Point mutations in a nanobody designed against a DUF4276 family protein

The target is a DUF4276 family protein from Campylobacterota, with the sequence: MSNVLIVESENDKFFIEALITNISANIEIGQPICAIDEYECLGGMSNLEERLRALTHRIIKGEIDRVGIIFDADAVGIEERTDQIQEKIDLIVAELPEESNKVKFFIYIQNSEGHGELETVLKAIKSEDAIVADCLESWQECLPDNKKLSSKEFDKFWIQIYQRYDCCTKKEQKQAGLKCNNEVSLKEKAIWNFDNKILNDLKKFLNELGDE

The starting nanobody, numbered sequentially rather than by an antibody scheme, is: QVQLQESGGGLVAAGGSLRLSCAASGNTISDYTIGWYRQAPGKERELVASILSSGSTYYADSVKGRFTISRDNAKNTVYLAMASLKPEDTAVYYCAATNTYPLPSQLSSPKLYQYWGQGTQVTVSS

Computed backbone of the complex, before any changes:
């Protein structure tokens, strides 16, 4: 029996893997449902529906106990995103045979103070001084409105600058694409405070999903 | 798939007690998270109490210490024991079930629940 987790992006996968390193959880994290080069997961609800349908054969065979789903709150927030995901769950459950209804679903919405995405959370849990990255706040305010990055674009850019210029050595910066990316920072660097209270609900979610 | 039937409502004097029942058929009630919602005239439905498939319980602040949710697996039934009733507890009470295991931030959304009973009226007279 498996506990399966569906995530939006490869960076979500790296983040969750880093977070569960010290917990005893039986969680299978599959391929993310959105392409690595998407700034927004525009087909996310359709991709979620397809991924859930792909799991039904394993659910019917009794191979899956629990299905977890993590999506970003973005601008719409926790409640709206939860409702969208629950709608897709309802479609799948309606199609399952009666004996397969023992599978349980778990929803977590990535957020900081009710909105945002993974990068919003990462920015909130940084453990290093963000001297260079924090200058980006003034840079964004300086720009004309038609040149400003969206909140989502800005947070992603801020994280890239934090990792590269506040957290990597000058030697590492020469290979920044290999040494200063999200995968390396989450797996190999101590630049995130994984004990931050903002993560308490996510940790509770992961414990419930992976608990036998 | 699961069908829910509420019972136990009625008229009671302030300070009194009632026990609501939510009987399930078609599936095993302990496989679901069960929530009791209430709706007063002209108001939106609000969560009153829930019992998760794990057995964990949750209560709205307005009913803590007065209401108790419990589950009897042999009777395939969830109960809401209501004590120290107040006129503001007057509402139609609904039982609801979901396969989704709710986190605290998710408890307020009725859309989490796929299956609903038809409701039972509770009236608390002053």
């Amino acid at each position: 029996m498996s506990n399966v987790l569906i995530v939006e992006s490869e960076n979500d996968k790296f983040f969750i893997e880093a977070l569960i390193t010290n917990i005893s959880a039986n969680i299978e994290i599959g391929q993310p449902i959105c392409a690595i080069d998407e700034y927004e997961c525009l087909g996310g609800m359709s991709n979620l529906e397809e991924r859930l349908r792909a799991l039904t054969h394993r659910i019917i065979k009794g191979e899956i106990d629990r299905v977890g789903i993590i999506f970003d709150a973005d601008a719409v927030g926790i409640e709206e995103r939860t409702d969208q995901i629950q709608e897709k769950i309802d479609l799948i459950v309606a199609e399952l045979p009666e004996e397969s209804n023992k599978v349980k679903f778990f929803i977590y919405i990535q957020n900081s103070e009710g909105h945002g995405e993974l990068e919003t959370v990462l920015k909130a849990i940084k453990s290093e001084d963000a001297i260079v990255a924090d200058c980006l706040e003034s840079w964004q305010e300086c720009l004309p409105d038609n040149k400003k990055l969206s909140s989502k674009e800005f947070d992603k850019f801020w994280i890239q600058i934090y990792q590269r210029y506040d957290c990597c050595t000058k030697k590492e910066q020469k290979q920044a694409g290999l040494k200063c990316n999200n995968e390396v920072s989450l797996k190999e660097k101590a630049i995130w405070n994984f004990d931050n209270k903002i993560l308490n609900d996510l940790k509770k979610f992961l414990n419930e999903l992976g608990d036998e | 798939q699961v069908q829910l039937q509420e019972s136990g409502g009625g008229l009671v004097a302030a300070g009194g007690s009632l026990r609501l029942s939510c009987a399930a058929s078609g599936n095993t009630i302990s496989d679901y998270t069960i929530g009791w919602y209430r709706q007063a005239p002209g108001k939106e439905r609000e969560l009153v109490a829930s019992i998760l498939s794990s057995g964990s319980t949750y209560y709205a602040d307005s009913v803590k210490g007065r209401f108790t949710i419990s589950r009897d697996n042999a009777k395939n039934t969830v109960y809401l024991a209501m004590a120290s009733l107040k006129p503001e507890d007057t509402a139609v009470y609904y039982c609801a079930a979901t396969n989704t295991y709710p986190l605290p931030s998710q408890l307020s959304s009725p859309k989490l629940y796929q299956y609903w009973g038809q409701g039972t009226q509770v009236t608390v007279s002053s």

All structures and effects on binding described here come from calculation, not from experiment.

Trial 1 introduces P104V into CDR3 of the starting nanobody, and computed binding goes down. Pro104 has no steady contact with the target, yet the valine variant cannot be placed reliably. Proline restricts the backbone, so it may help shape the loop.

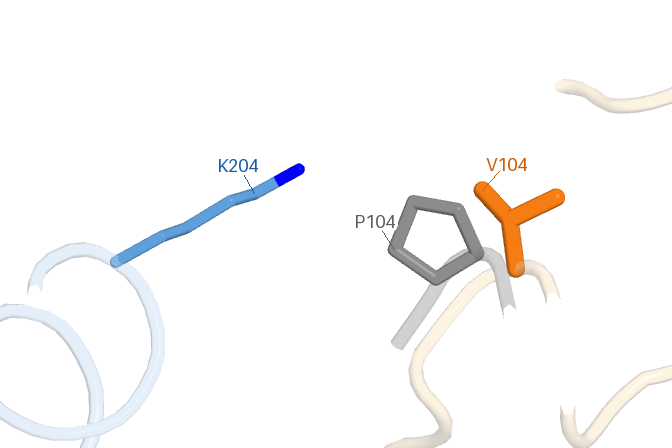
P104V near target Lys204, with the old side chain in gray, the new one in orange and the target in blue. These views use one predicted model apiece and draw its polar contacts as dashes; the text goes by what most predictions agree on, which may be fewer bonds.

Trial 2, T100L in CDR3, is disfavored by the calculation. Thr100 hydrogen-bonds to target Gln86 and rests against target Ile107. Leucine is bulkier and lacks the hydroxyl, which may be why no convincing complex emerges.

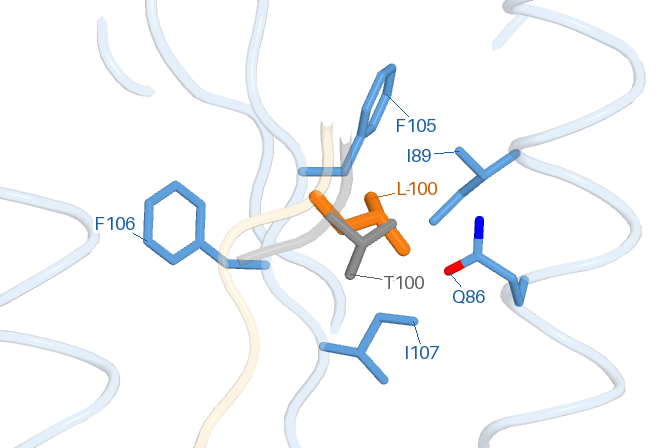
T100L overlaid on the earlier pose, with target Gln86, Phe105 and Ile107.

In trial 3, N99E in CDR3 weakens the modelled interaction. Asn99 hydrogen-bonds to the backbone of target Asn101 and pairs its own backbone with that of target Phe105. The variant's pose is uncertain, but a longer, charged side chain that cannot donate a hydrogen bond plausibly fits less well.

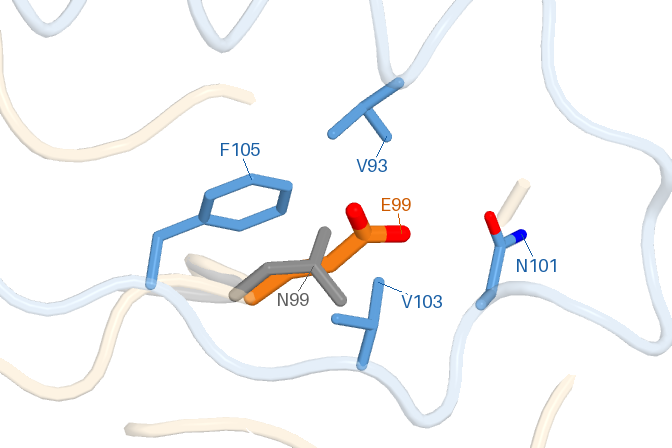
N99E overlaid on the earlier pose, with target Asn101, Val103 and Phe105.

Trial 4 tests Y32W in CDR1, and the predicted effect is negative. Tyr32 only grazes target Asn101, and the tryptophan variant has no dependable pose. So light a contact says little about the cause.

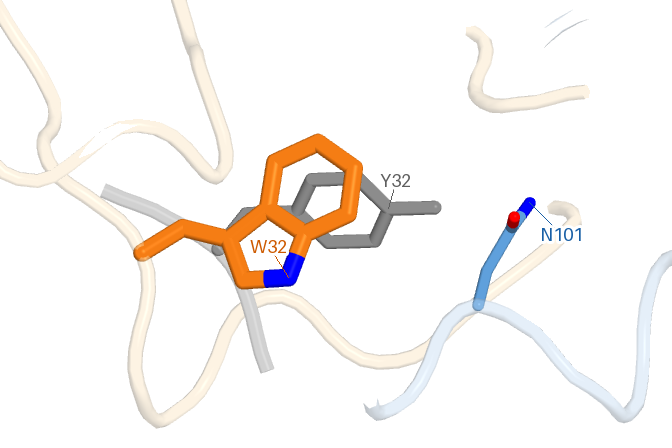
Y32W beside target Asn101.

With L112A in CDR3, trial 5, computed binding goes down. Leu112 just brushes target Gln86, and shortening it leaves the binding mode unresolved. The leucine may support the loop itself.

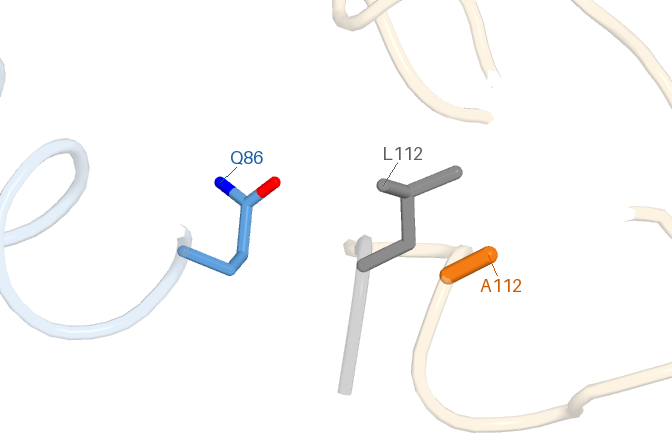
L112A beside target Gln86.

Trial 6 combines T100M + Q106M in CDR3 and is disfavored by the calculation. The pair removes the hydroxyl that bonds to target Gln86 and replaces the glutamine lying against target Thr82. No reliable pose results, and the two effects cannot be separated.

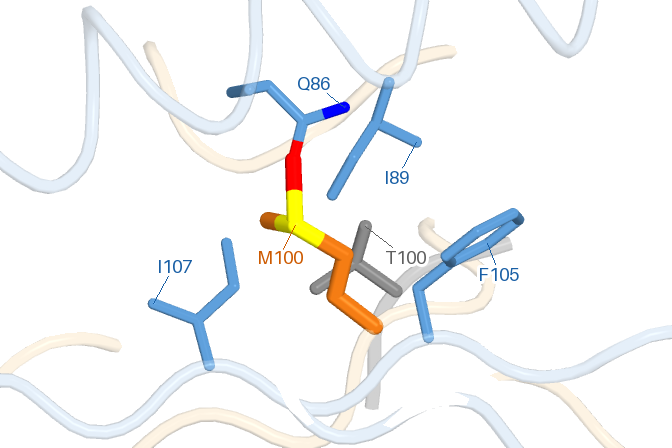
T100M with target Gln86, Ile89, Phe105 and Ile107.

In trial 7, P110L in CDR3 makes the modelled interaction much stronger. Neither proline nor leucine touches the target steadily, and the added packing of binder Asn99 on target Phe105 hardly explains so large a change. Restoring a backbone NH and freeing the chain may let the loop settle better. This variant becomes the template, the best design so far and the basis for further mutations.

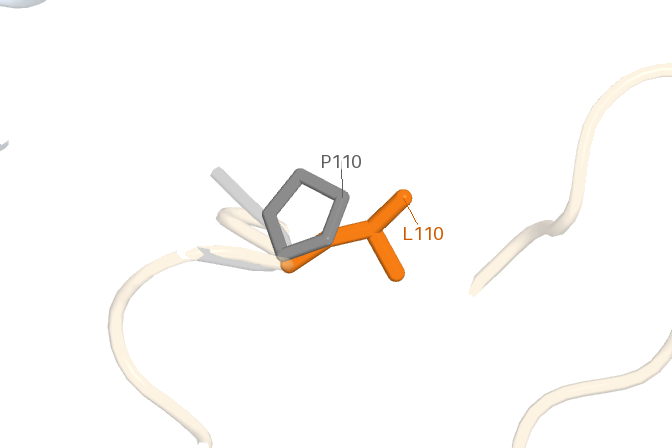
P110L, with no target residue close enough to be drawn.

Trial 8 pairs T33I in CDR1 with Q106L in CDR3, and the predicted effect is negative. Binder position 33 makes no steady contact in either form. In the template, Gln106 hydrogen-bonds to the backbone of target Ile107, whereas leucine packs against target Ile78, Glu79 and Thr82. Binder Thr100 and Tyr101 gain contacts, but Asn99 loses its bond to target Asn101 and Gln114 its packing on target Asp90. The glutamine's hydrogen bond may be worth more than the new packing, though T33I could also contribute. The template is unchanged.

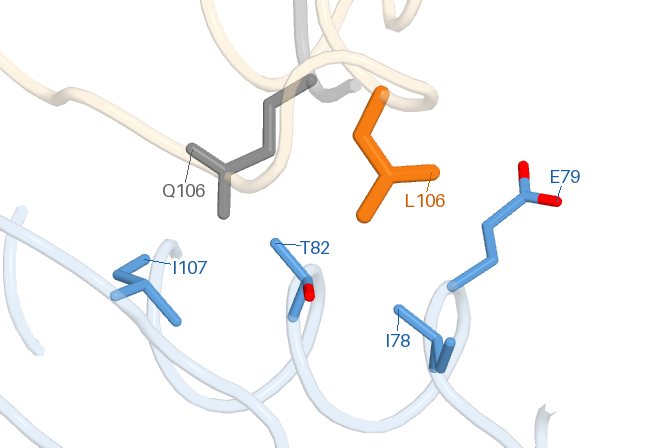
Q106L with target Ile78, Glu79, Thr82 and Ile107.

Trial 9, Y32N, sends computed binding sharply down. In the template, Tyr32 hydrogen-bonds to target Asn101, and with asparagine the pose becomes uncertain. Since tryptophan also fares poorly, the site may need tyrosine's particular combination of ring and hydroxyl.

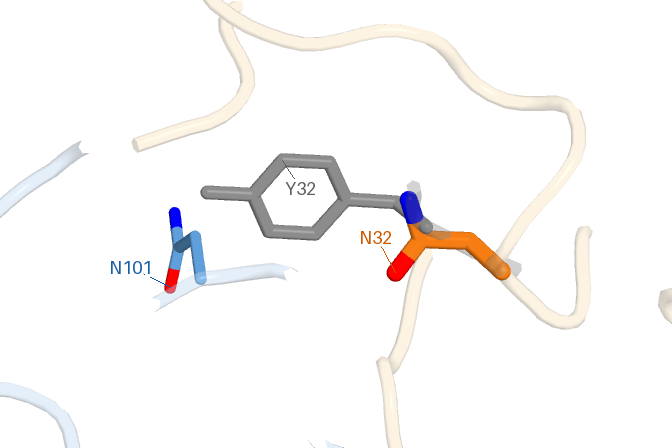
Y32N beside target Asn101.

Trial 10, D31E in CDR1 with L112Q in CDR3, is strongly disfavored by the calculation. Asp31 lies at the fringe of target Lys102 and Lys104, while Leu112 now packs on target Gln86. The variant cannot be placed with confidence. Losing the leucine would fit the L112A result, but the longer acid may share responsibility.

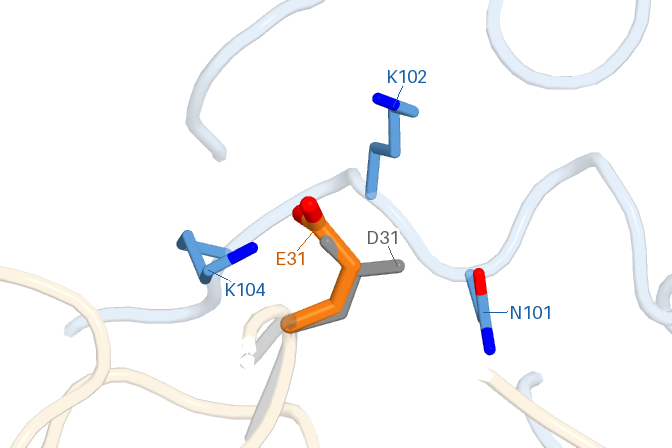
D31E overlaid on the earlier pose, with target Asn101, Lys102 and Lys104.

In trial 11, P102V in CDR3 has a positive predicted effect. Pro102 has no steady contact and valine only skims target Ile107, but the pose shifts. Binder Tyr101 gains a backbone hydrogen bond with target Ile107 and packing on target Phe205, and binder Leu103 meets target Asp201. Binder Asn99 gives up its contacts with target Asn101 and Phe105. Valine suits an extended backbone and may help the loop lie along the target's strand. The variant becomes the template.

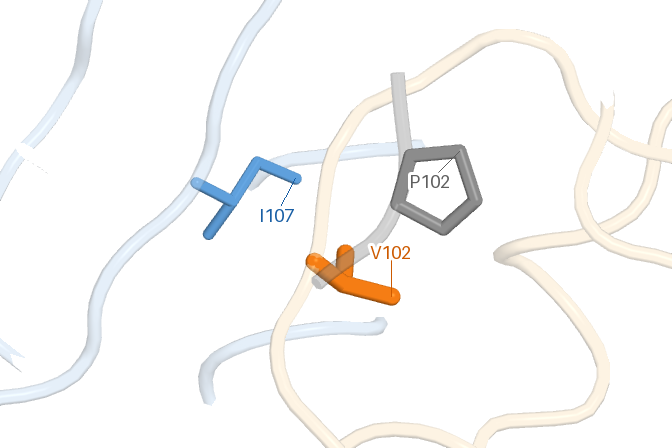
P102V beside target Ile107.

With Y101T in CDR3, trial 12, the modelled interaction gets much weaker. Threonine keeps the backbone bonds to target Phe105 and Ile107 and the packing on target Phe106, but no longer reaches target Phe205 or Glu208. Binder Gln106 also loses contact with target Thr82 and Ile107. Gains at binder Asn99, Val102 and Leu112 do not compensate, suggesting that backbone pairing needs the support of a large side chain here.

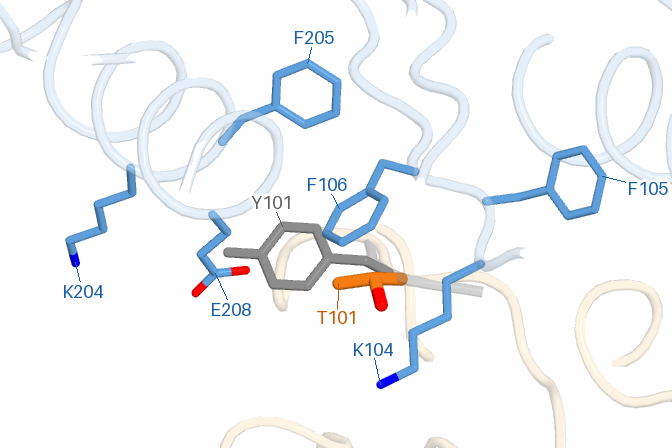
Y101T with target Phe105, Phe106, Phe205 and Glu208.

Trial 13 joins S54D in CDR2 to S108Y in CDR3, and computed binding goes up. Ser54 has no steady partner, whereas Asp54 forms a salt bridge with target Lys204. Tyr108 trades the serine's hydrogen bond to target Glu79 for a glancing contact. Target Lys104 gains a salt bridge with binder Asp31 and a hydrogen bond to the backbone of binder Asn99, while binder Gln106 stops packing on target Thr82. Charge pairing is a plausible source of the gain, but neither mutation is tested alone. Both enter the template.

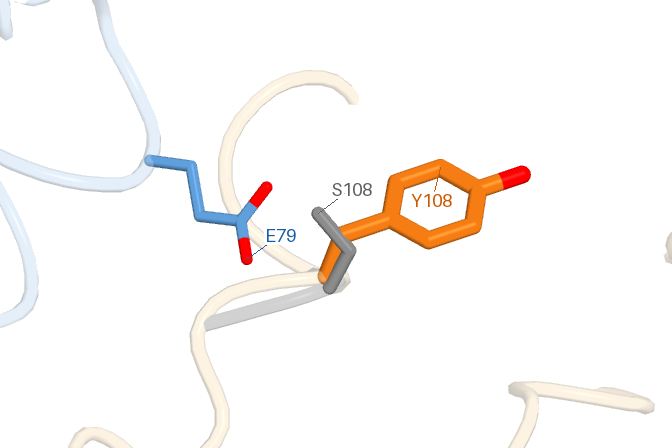
S108Y beside target Glu79.

Trial 14, S109G in CDR3, leaves computed binding essentially unchanged. Ser109 packs on target Thr82 and hydrogen-bonds to target Asp83, while glycine makes only faint contact with target Glu79 and Asp83. Neighbors appear to compensate: binder Gln106 packs on Thr82, Tyr108 packs on Glu79, and the Leu112 backbone bonds to Asp83. The template keeps its serine.

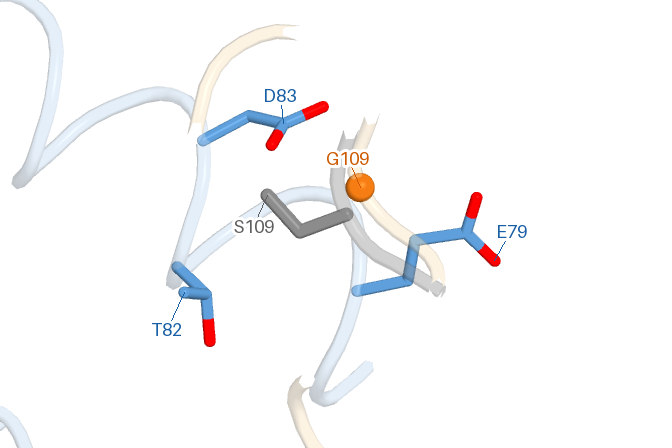
S109G with target Glu79, Thr82 and Asp83.

For D31L, trial 15, the predicted effect is negative. Asp31 holds target Lys104 through a salt bridge and a backbone hydrogen bond, while leucine barely reaches it. The bond from binder Asn99 to that lysine also disappears. New packing of binder Tyr108 on target Glu79 apparently cannot replace this polar network.

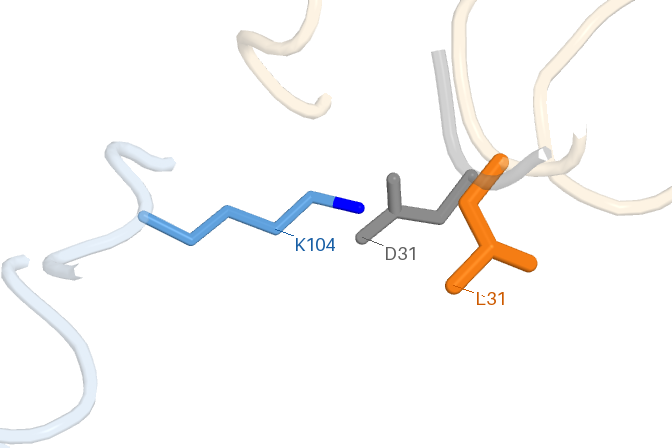
D31L beside target Lys104.

In trial 16, Y101L makes the modelled interaction far weaker. Leucine still packs on target Phe106, Phe205 and Glu208, but the backbone bonds to target Phe105 and Ile107 are gone, as are the links from binder Asp31 and Asn99 to target Lys104. New contacts at binder Thr100, Lys111 and Leu112 do not offset this. Threonine keeps the pairing and leucine the packing, so tyrosine's advantage seems to be that it allows both.

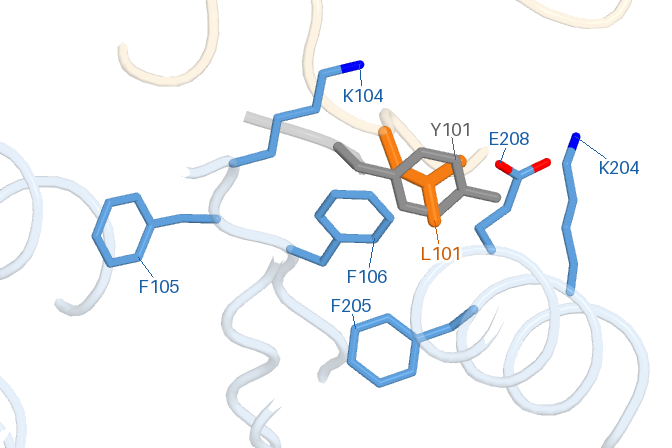
Y101L with target Lys104, Phe105, Phe106, Phe205 and Glu208.

The best design is that of trial 13, carrying S54D + P102V + S108Y + P110L. It is predicted to bind far better than the starting nanobody, and its interface is modelled with confidence. Its sequence is: QVQLQESGGGLVAAGGSLRLSCAASGNTISDYTIGWYRQAPGKERELVASILSDGSTYYADSVKGRFTISRDNAKNTVYLAMASLKPEDTAVYYCAATNTYVLPSQLYSLKLYQYWGQGTQVTVSS

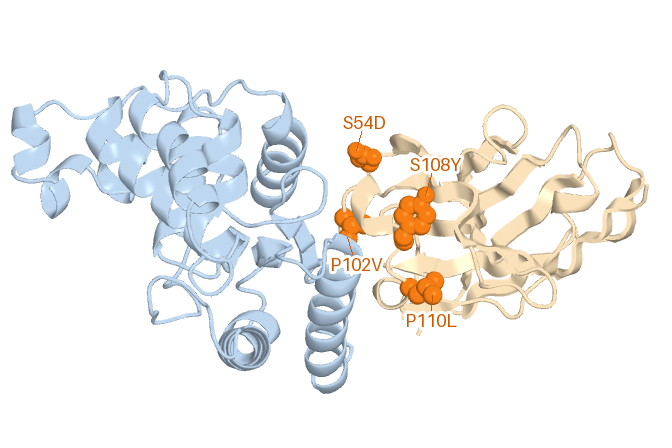
The final complex, with the target in pale blue, the binder in pale orange and the mutated side chains as orange spheres.

Against this target, the predictions favor a CDR3 that pairs with the strand at target Phe105 and Ile107. Binder Tyr101 is central, with its ring against target Phe106, Phe205 and Glu208. Around it, the preferred design has a small hydroxyl-bearing residue at 100 for target Gln86, leucine at 103 against target Tyr108 and Asp201, and an amide at 106 for target Thr82 and the Ile107 backbone. Opposite charges complete the interface: binder Asp31, Asp54 and Lys111 meet target Lys104, Lys204 and Glu87, respectively.

The predictions also favor valine at binder position 102 and leucine at 110 over proline, probably through loop shape, while Pro104, Tyr32, Asn99 and Leu112 are best retained. Position 109 tolerates glycine. Changes to avoid are shrinking Tyr101, making position 99 acidic, and replacing the polar side chains at 31, 100 and possibly 106 with hydrophobic ones.